The starting design is an antibody Fv that sits across the strands and neighbouring loops of its target, an SMI1-KNR4 cell-wall protein from Corynebacterium, with the heavy chain reaching onto a helix.

Target: MINYEDFVGFDGSDFELGGLSPELLAEGFAFAPDWLPQDFKDFFLDYYSWTVNGTEILPPAPAVVWDNAQMHLFDNFREWYPDREDFYPIAKLNGASYLVFHRKSDGQVECGYYDFTDEAWYGGGPYESFEKWAYALLENKRD

Starting design: VH: QVQLQESGAEVMKPGASVKISCKATGYTITDSFMEWMKQRPGGGLEYIGEINPKNGKPYYNEKFKGKATFTADTSSNTAYMQLSSLTSEDSAVYYCARGGSLDNYWGQGTTLTVSS VL: DIELTQSPATLSVTPGDSVSLSCRASQSVFPLLHWYQQKSHEPPRLLIKYESTRGSGIPSRFSGSGSGTDFTLSINSVETEDFGMYFCGQEGNNLLTFGGGTKLEIK

The predicted pose of the binder on its target:
């Protein structure tokens, strides 16, 4: 469980406190793969968004709350990588680089920075969960 | 072999518009984003933005909104950037790049000189 | 916007010297920091991606390191072909930003 208080003083982190109603959350996640981790879904019950290390983490597109930025991200990703249903783009970086969830063949879901041109992980990943990825950011800053 | 060929150097007067082309060979432009960069004398690099050639949707760095306009022509495998209302501050080398700088496919650069 | 500050602005060295180039970010950007080389009249060339991974074909004398906001490009035993400009860049939120560059020149 990600707690914004653990990130107080982290210069690259800004949580938007609040959260979506369960109804809006369900509407947004209907556009997303059903295998997305529950901790990621639950994150948006407490936070509208999280900007961290120059990346903006948004729920899958409840259009009534945000502009269509995350829906455009997911639609564009599906256009470029229509056969990569094992990935979900959490945020787009530049070019072919994304923060992603990846569902492995054994059904486990990992998280991290992935480059689709290299087909490789970067930034110490993959991590075994969204929470593990998030707290790894604190460890790397303190080095 | 992937190559991006930009149009030739341009000398323009203030207030004019210019259109720089970026023709791709060795791949189909709909396979990747096309990005545009500006480099002024003295070496400063700036990201102008990108276009998704599959749907023609651009993203612009806020600094360049209203200055730059991106288009793509899939039939000629060519991306374009138009710069409007030219001033001397637009004098620079302009690069197109495939999928961003991380895969090392950049055009050769187009030198734009804006002078009265 | 995230600002990248490179230092020094110019390094004058003799071939065979080893050097370090600095890039400081205004906020945490790890691991989304990259290094580029640009020789005269050429486009930039990727040297190091994601803080420490060498790009394809990049000699092992180039290495990257860093954490959080402070990043270093190291060149062990500079060769004559290494003279030119070096930029750091970061790619968060689909907004690629660059440092002002360090000029590596022959002494």
């Amino acid at each position: 469980m990600i707690n914004y208080e653990d990130f107080v003083g982290f210069d690259g982190s800004d949580f938007e406190l609040g959260g979506l109603s369960p109804e809006l959350l369900a509407e947004g996640f209907a556009f997303a793969p059903d295998w997305l981790p529950q901790d990621f879904k639950d994150f948006f019950l407490d936070y509208y968004s999280w900007t961290v290390n120059g990346t903006e983490i948004l729920p899958p597109a409840p259009a009534v709350v945000w502009d269509n930025a995350q829906m455009h991200l997911f639609d564009n990703f599906r256009e470029w990588y229509p056969d990569r249903e094992d990935f979900y783009p959490i945020a787009k970086l530049n070019g072919a680089s994304y923060l992603v969830f990846h569902r492995k063949s054994d059904g486990q879901v990992e998280c991290g920075y992935y480059d689709f041109t290299d087909e490789a992980w970067y930034g110490g990943g993959p991590y075994e969960s969204f929470e593990k990825w998030a707290y790894a950011l604190l460890e790397n800053k303190r080095d | 072999q992937v190559q991006l060929q930009e149009s030739g150097a341009e000398v323009m007067k203030p207030g004019a518009s210019v259109k720089i082309s970026c023709k791709a060979t060795g791949y189909t432009i709909t396979d990747s984003f096309m990005e545009w960069m500006k480099q002024r004398p003295g070496g400063g690099l700036e990201y102008i933005g990108e276009i998704n050639p599959k749907n023609g949707k651009p993203y612009y760095n806020e600094k360049f909104k209203g200055k730059a306009t991106f288009t793509a022509d899939t039939s000629s495998n060519t991306a374009y950037m138009q710069l409007s209302s030219l001033t001397s501050e637009d004098s620079a080398v302009y690069y197109c790049a495939r999928g961003g700088s991380l895969d090392n496919y950049w055009g050769q650069g187009t030198t734009l000189t804006v002078s009265s | 916007d995230i600002e990248l500050t490179q230092s020094p602005a110019t390094l004058s060295v003799t071939p065979g010297d080893s050097v370090s180039l600095s890039c400081r970010a205004s906020q945490s950007v790890f691991p989304l920091l990259h290094w580029y080389q640009q020789k005269s009249h050429e486009p930039p060339r990727l040297l190091i991606k994601y803080e420490s991974t060498r790009g394809s074909g990049i000699p092992s004398r180039f290495s990257g390191s860093g954490s959080g906001t402070d990043f270093t490009l190291s060149i062990n035993s500079v060769e004559t072909e290494d003279f030119g400009m070096y930029f750091c860049g970061q790619e968060g939120n689909n907004l690629l930003t660059f440092g002002g560059g360090t000029k590596l020149e022959i002494k």

Numbering runs sequentially along each chain, and residues not marked heavy or light are the target's. Heavy Phe33 and CDR-H2 pack on Trp80, heavy Glu50 forms a salt bridge with Lys92, and heavy Glu35 hydrogen-bonds to Asn94. Light CDR-L1 stretches from Phe10 to Tyr113, light Tyr50 lies on Tyr122, and CDR-L3 covers Gly54, Leu93 and Asn94. All structures here are predicted, and every shift in binding is a model's assessment of them, not a measurement.

Round 1 combines heavy Asn52→Arg, light Ser28→Thr and light Asn93→Tyr, and ranks far lower than the start, which remains the parent. The original residues engage Trp80, Phe10, Asn53 and Gly54. The variant cannot be placed reliably, so there are no new contacts to explain the drop.

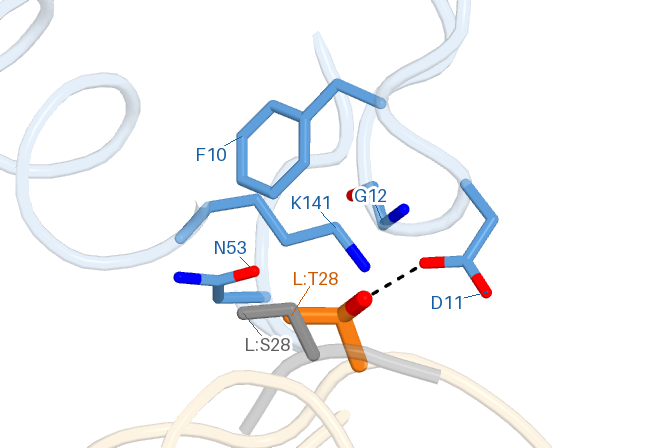
Light Ser28→Thr near Phe10, Asp11 and Asn53, with the old side chain gray, the new one orange and target residues blue. In every panel, a dashed line is a polar contact in that particular model; the text counts only contacts that most of the models share.

In round 2, heavy Ser32→Tyr, light Pro31→Phe and light Gly92→Ala are inferior by the score. Light Phe31 keeps proline's contacts with Tyr113 and Gly123 and adds Tyr122, but light Phe30 loses its backbone hydrogen bond to Asn53. The extra packing may come at the cost of a loop shape that proline supports.

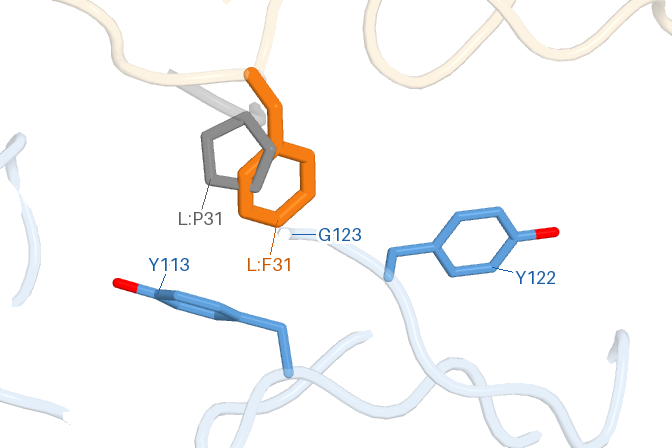
Light Pro31→Phe beside Tyr113, Tyr122 and Gly123.

Round 3 tries heavy Asp31→Tyr, light Leu32→Ile and light Thr53→Gly, and ranks lower. Light Ile32 retains Leu93 but lets go of Tyr113, light Gly53 has no side chain to lay on Tyr122, and heavy Tyr31 only grazes Trp80. Thinner coverage of the two target tyrosines may contribute.

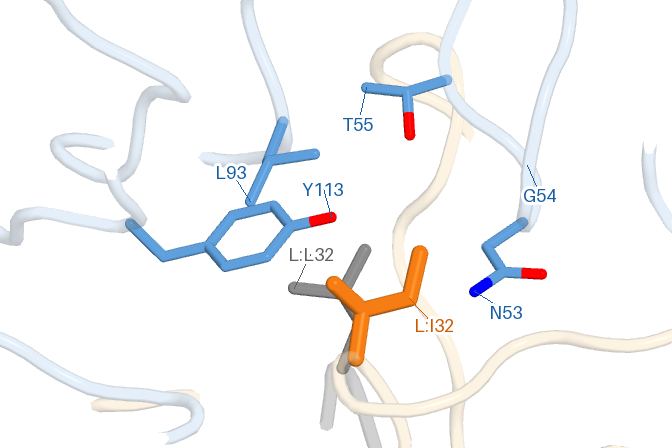
Light Leu32→Ile with Leu93 and Tyr113.

Heavy Leu102→Gln with light Glu91→Gly, in round 4, is superior by the score and becomes the parent. Light Glu91 packed on Leu93 and Asn94, whereas glycine makes a backbone-to-backbone hydrogen bond with Asn94. Removing a carboxylate from beside a leucine plausibly helps the main chains meet. Neither residue at heavy 102 holds a steady contact.

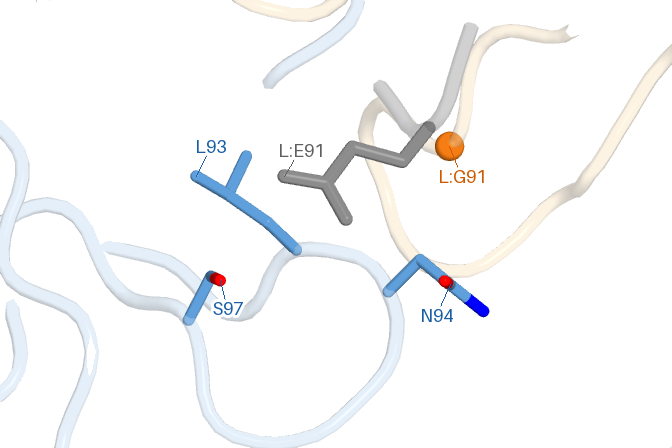
Light Glu91→Gly beside Leu93, Asn94 and Ser97.

Round 5, light Tyr50→Arg and light Asn94→His, ranks lower than this new parent. Arginine forms salt bridges with Asp115 and Asp118 but gives up tyrosine's hydrogen bond and packing on Ser97. Histidine exchanges a hydrogen bond to Lys92 for one from its backbone to Asn94. Matching the acidic patch with a positive charge is apparently not enough.

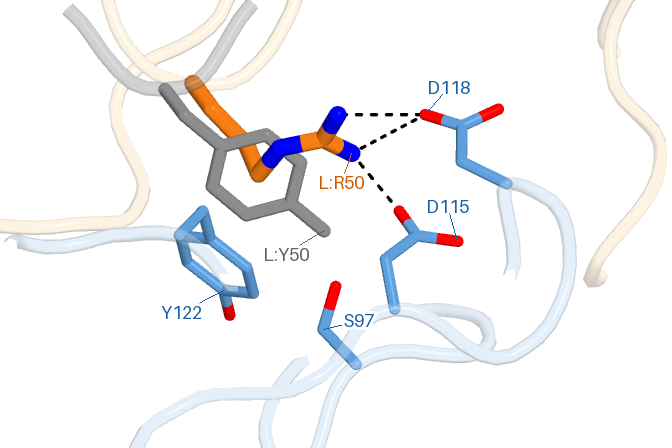
Light Tyr50→Arg among Ser97, Asp115, Asp118 and Tyr122.

In round 6, heavy Asn55→Ile and heavy Gln102→Leu leave the ranking about level, and the parent stays. Isoleucine replaces a hydrogen bond to Glu79 with packing, while leucine merely brushes the target. Since restoring leucine has no evident cost, the gain in round 4 probably came from light Gly91.

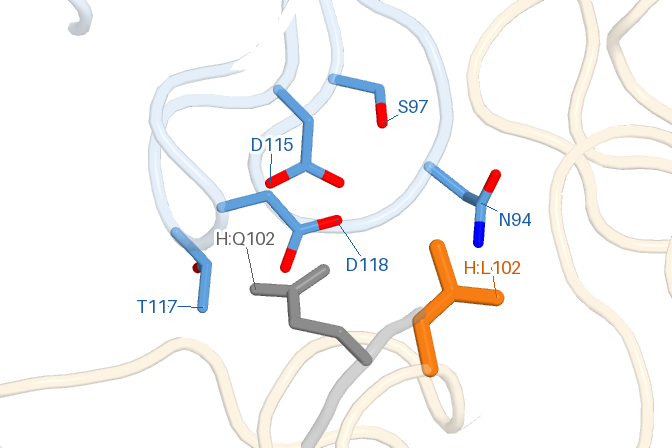
Heavy Gln102→Leu near Asn94, Ser97 and Asp115.

Round 7 makes light Leu32→Pro and light Asn94→Val, roughly ties with the parent, and is not kept. Proline holds Leu93 but loses Tyr113. Valine drops the hydrogen bond to Lys92, packs on Ala69 and Lys92, and bonds to Asn94 through its backbone. Gains and losses may simply cancel.

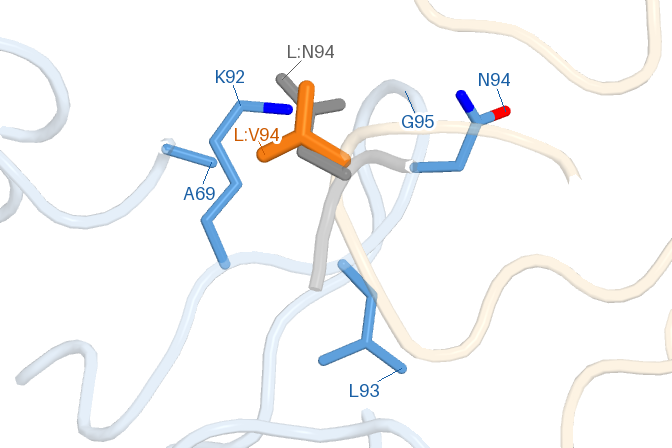
Light Asn94→Val with Ala69, Lys92 and Asn94.

Light Leu32→His, light Tyr50→His and light Gly92→Leu make round 8 far inferior by the score. Light His32 keeps leucine's partners, but light His50 no longer reaches Asp115. Light Leu92 presses on Asn53 and Gly54, which may displace CDR-L1, since light Ser28 loses Phe10 and Asp11.

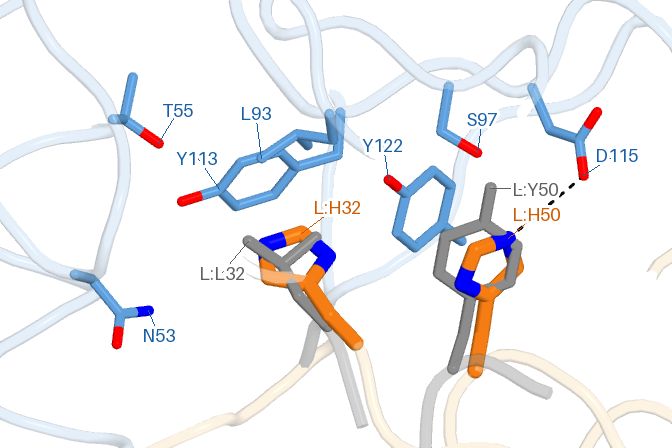
Light Tyr50→His and light Leu32→His with Leu93, Ser97, Tyr113, Asp115 and Tyr122.

Round 9 brings heavy Asn55→Thr, light Ser28→Glu and light Asn94→Phe, ranks higher, and supplies the next parent. Light Glu28 gives up a hydrogen bond to Asn53 but adds packing on Asp11 and Lys141, whose charge may suit it. Light Phe94 trades Lys92 for Ala69 and a backbone bond to Asn94. Heavy Thr55 loses the bond to Glu79, while heavy Tyr59 gains His72 and Asn76. No single change can be credited.

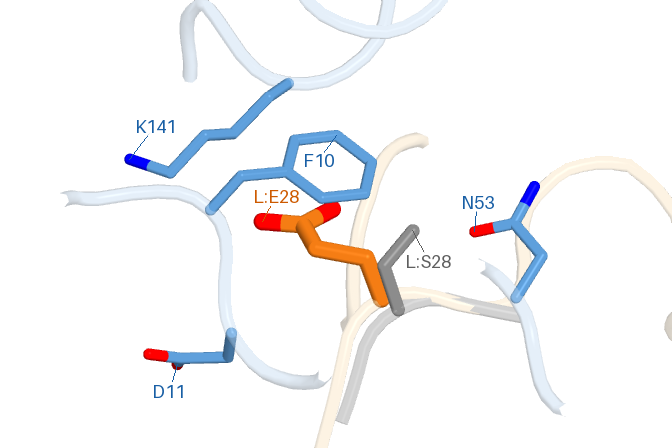
Light Ser28→Glu beside Phe10, Asp11, Asn53 and Lys141.

With heavy Gly100→Pro, light Pro31→Leu and light Asn93→Pro, round 10 ranks far lower. Heavy Pro100 picks up Ala96 and light Leu31 adds Tyr122, but light Pro93 forfeits hydrogen bonds to the backbones of Gly54 and Asn94. Proline has neither a polar side chain nor a backbone NH, a likely handicap here. Heavy Glu35 also loses Asn94.

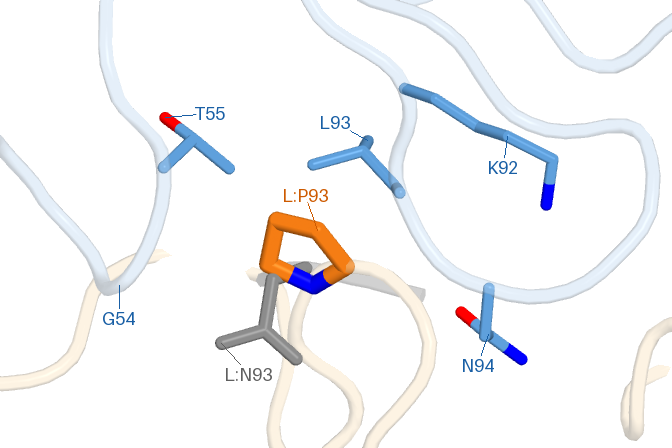
Light Asn93→Pro between Gly54 and Asn94.

Round 11 introduces heavy Glu50→Trp and heavy Ser101→Trp and is much inferior by the score. The salt bridge to Lys92 disappears, as does the bond from heavy Glu35 to Asn94. Neither tryptophan finds real packing, so the design seems to surrender polar anchors for unused bulk.

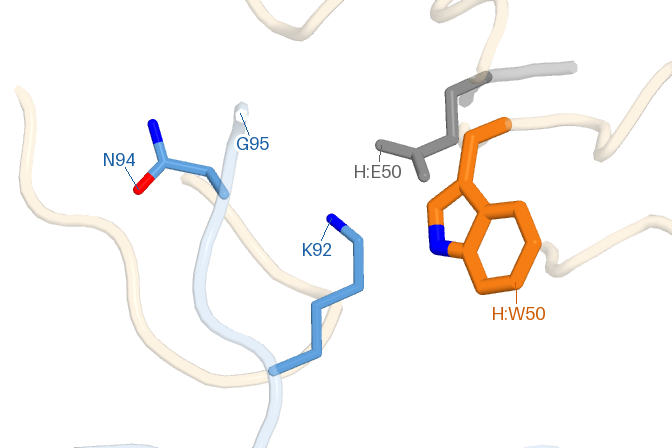
Heavy Glu50→Trp near Lys92, Asn94 and Gly95.

Heavy Tyr59→Phe and light Tyr50→Asn, in round 12, rank far lower. In the parent, heavy Tyr59 hydrogen-bonds to Asn76, and light Tyr50 bonds to Ser97 and Asp115 while packing on Tyr122. Both hydroxyls are removed, but without a dependable model of the complex the cause stays uncertain.

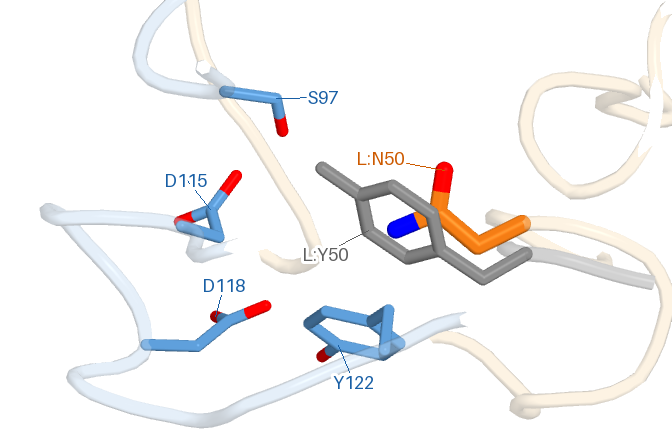
Light Tyr50→Asn near Ser97, Asp115 and Tyr122.

In round 13, heavy Gly100→Pro, heavy Ser101→Thr and light Leu95→Asn are superior by the score and carry forward. Where serine made no steady contact, heavy Thr101 packs on and hydrogen-bonds to Asn94. Heavy Gln102, inherited from round 4, now bonds to the backbones of Asn94 and Ala96, although heavy Tyr59 leaves His72 and Asn76. Heavy Pro100 and light Asn95 only skim Asn94. The proline may help shape CDR-H3, but round 10 shows that it does not guarantee a gain.

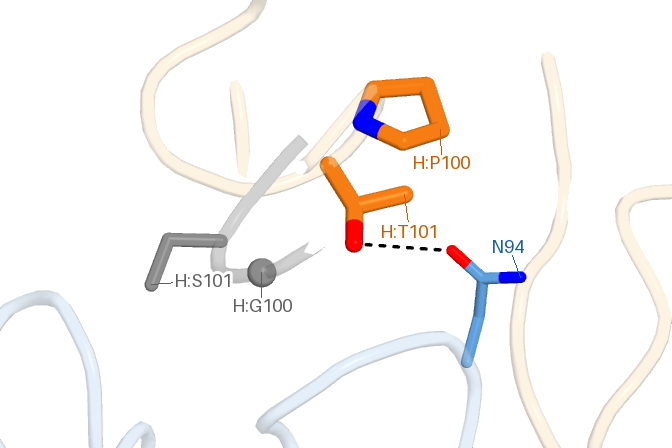
Heavy Ser101→Thr and heavy Gly100→Pro beside Asn94, with the old binder laid onto the new pose.

Round 14 tests heavy Glu35→Gln, heavy Gln102→Met and light Leu32→Tyr, and ranks far below the parent. Heavy Gln35 loses the bond to Asn94, and methionine cannot reproduce the bonds from heavy Gln102 to Asn94, Ala96 and Asp115. Light Tyr32 trades Tyr113 for Asn53 and Gly54. Dismantling the polar network around Asn94 is a likely cost.

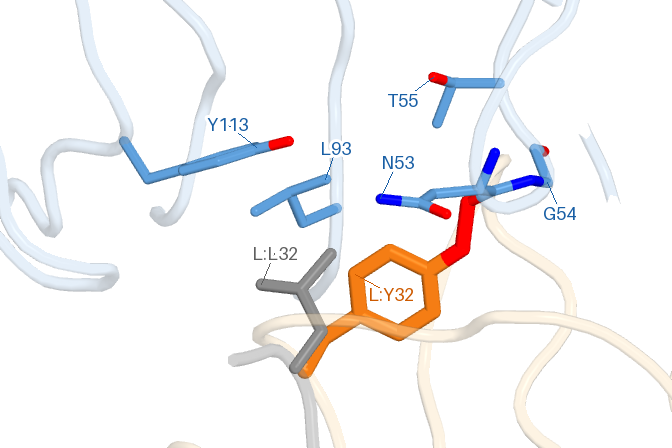
Light Leu32→Tyr among Asn53, Gly54, Leu93 and Tyr113.

Heavy Thr30→Ser and heavy Asp103→Tyr leave round 15 inferior by the score. Heavy 30 stays marginal to Trp80, while the tyrosine keeps Thr117 and adds hydrogen bonds to Asp115 and Asp118. Meanwhile, heavy Glu35 loses its bond to Asn94 and heavy Thr101 its packing there, suggesting that gains at the rim disturb the centre.

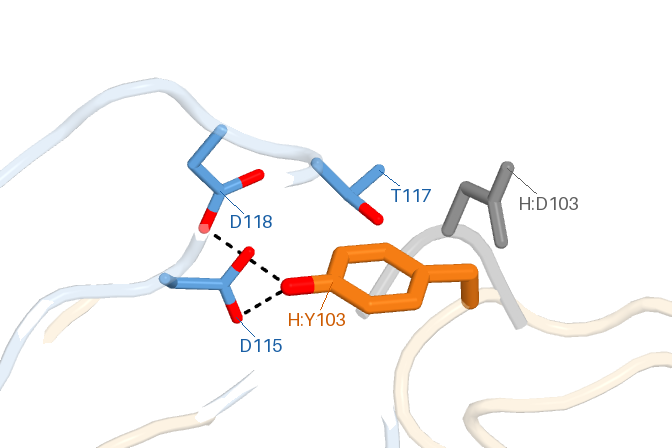
Heavy Asp103→Tyr with Asp115, Thr117 and Asp118.

Round 16 combines heavy Asp103→Gly, light Tyr50→His and light Phe94→Ile, and ranks far lower. Glycine abandons Thr117, histidine keeps only Tyr122, and isoleucine loses the packing on Lys92 that phenylalanine has in this parent. Heavy Thr101 also releases Asn94, so the damage appears widely spread.

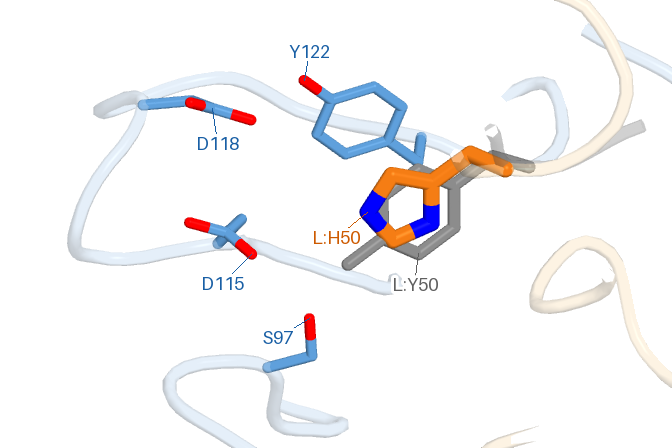
Light Tyr50→His near Ser97, Asp115 and Tyr122.

In round 17, heavy Glu50→Asp, heavy Lys57→Gln and light Leu96→Ser are far inferior by the score. Aspartate keeps the charge but loses the salt bridge to Lys92, presumably because it is too short. Light Ser96 gives up leucine's packing on Asn94, and heavy Glu35 loses its bond there. Heavy 57 is peripheral either way.

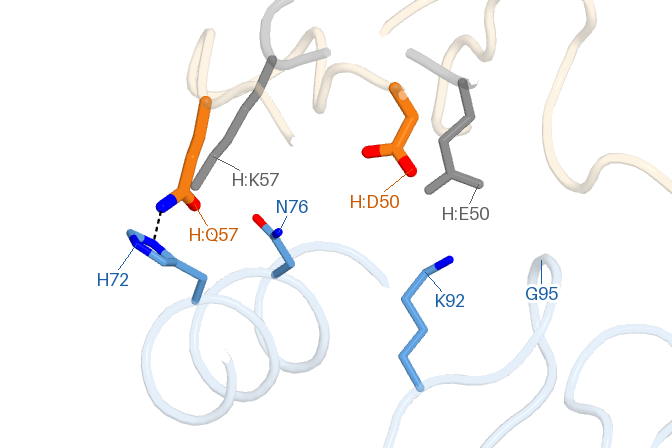
Heavy Glu50→Asp and heavy Lys57→Gln with His72, Asn76 and Lys92.

The best design is the one from round 13, which ranks far higher than the start and has a confidently predicted interface. It carries heavy Thr55, Pro100, Thr101 and Gln102, with light Glu28, Gly91, Phe94 and Asn95.

Final design: VH: QVQLQESGAEVMKPGASVKISCKATGYTITDSFMEWMKQRPGGGLEYIGEINPKTGKPYYNEKFKGKATFTADTSSNTAYMQLSSLTSEDSAVYYCARGPTQDNYWGQGTTLTVSS VL: DIELTQSPATLSVTPGDSVSLSCRASQEVFPLLHWYQQKSHEPPRLLIKYESTRGSGIPSRFSGSGSGTDFTLSINSVETEDFGMYFCGQGGNFNLTFGGGTKLEIK

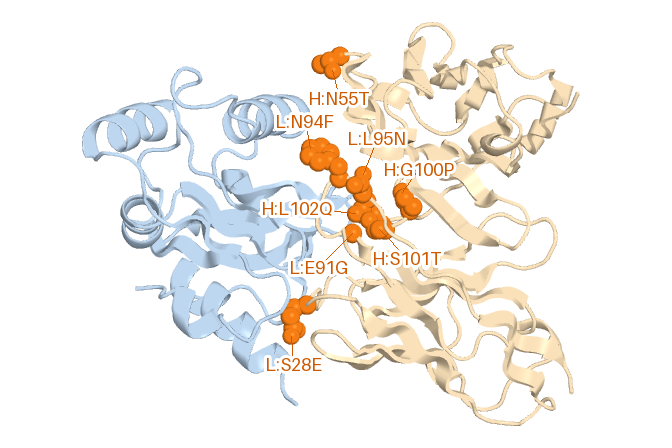
The whole final complex, with the target pale blue, the binder pale orange and side chains that differ from the start as orange spheres.

Because changes came in groups, preferences at single positions remain inferences. The predictions chiefly favor a close polar fit around the target's Asn94: glutamate at heavy 35, threonine at heavy 101, glutamine at heavy 102 once CDR-H3 engages, and a CDR-L3 backbone that can approach, with glycine at light 91 and asparagine at light 93. Lys92 appears to want the full reach of heavy Glu50. Light 50 suits tyrosine, whose ring packs on Tyr122 while it bonds to Ser97 and Asp115; every design replacing it ranks lower.

Around that core, the predictions favor heavy Phe33 and CDR-H2 on Trp80, light Pro31 on Tyr113, a compact nonpolar residue at light 32 on Leu93, and light Lys49 opposite Asp118. Light Glu28 and Phe94 fit well, though neither is tested alone. They argue against bulk at light 31, 32 or 92, proline at light 93, and any new contact at the rim that costs the hydrogen bonds to Asn94.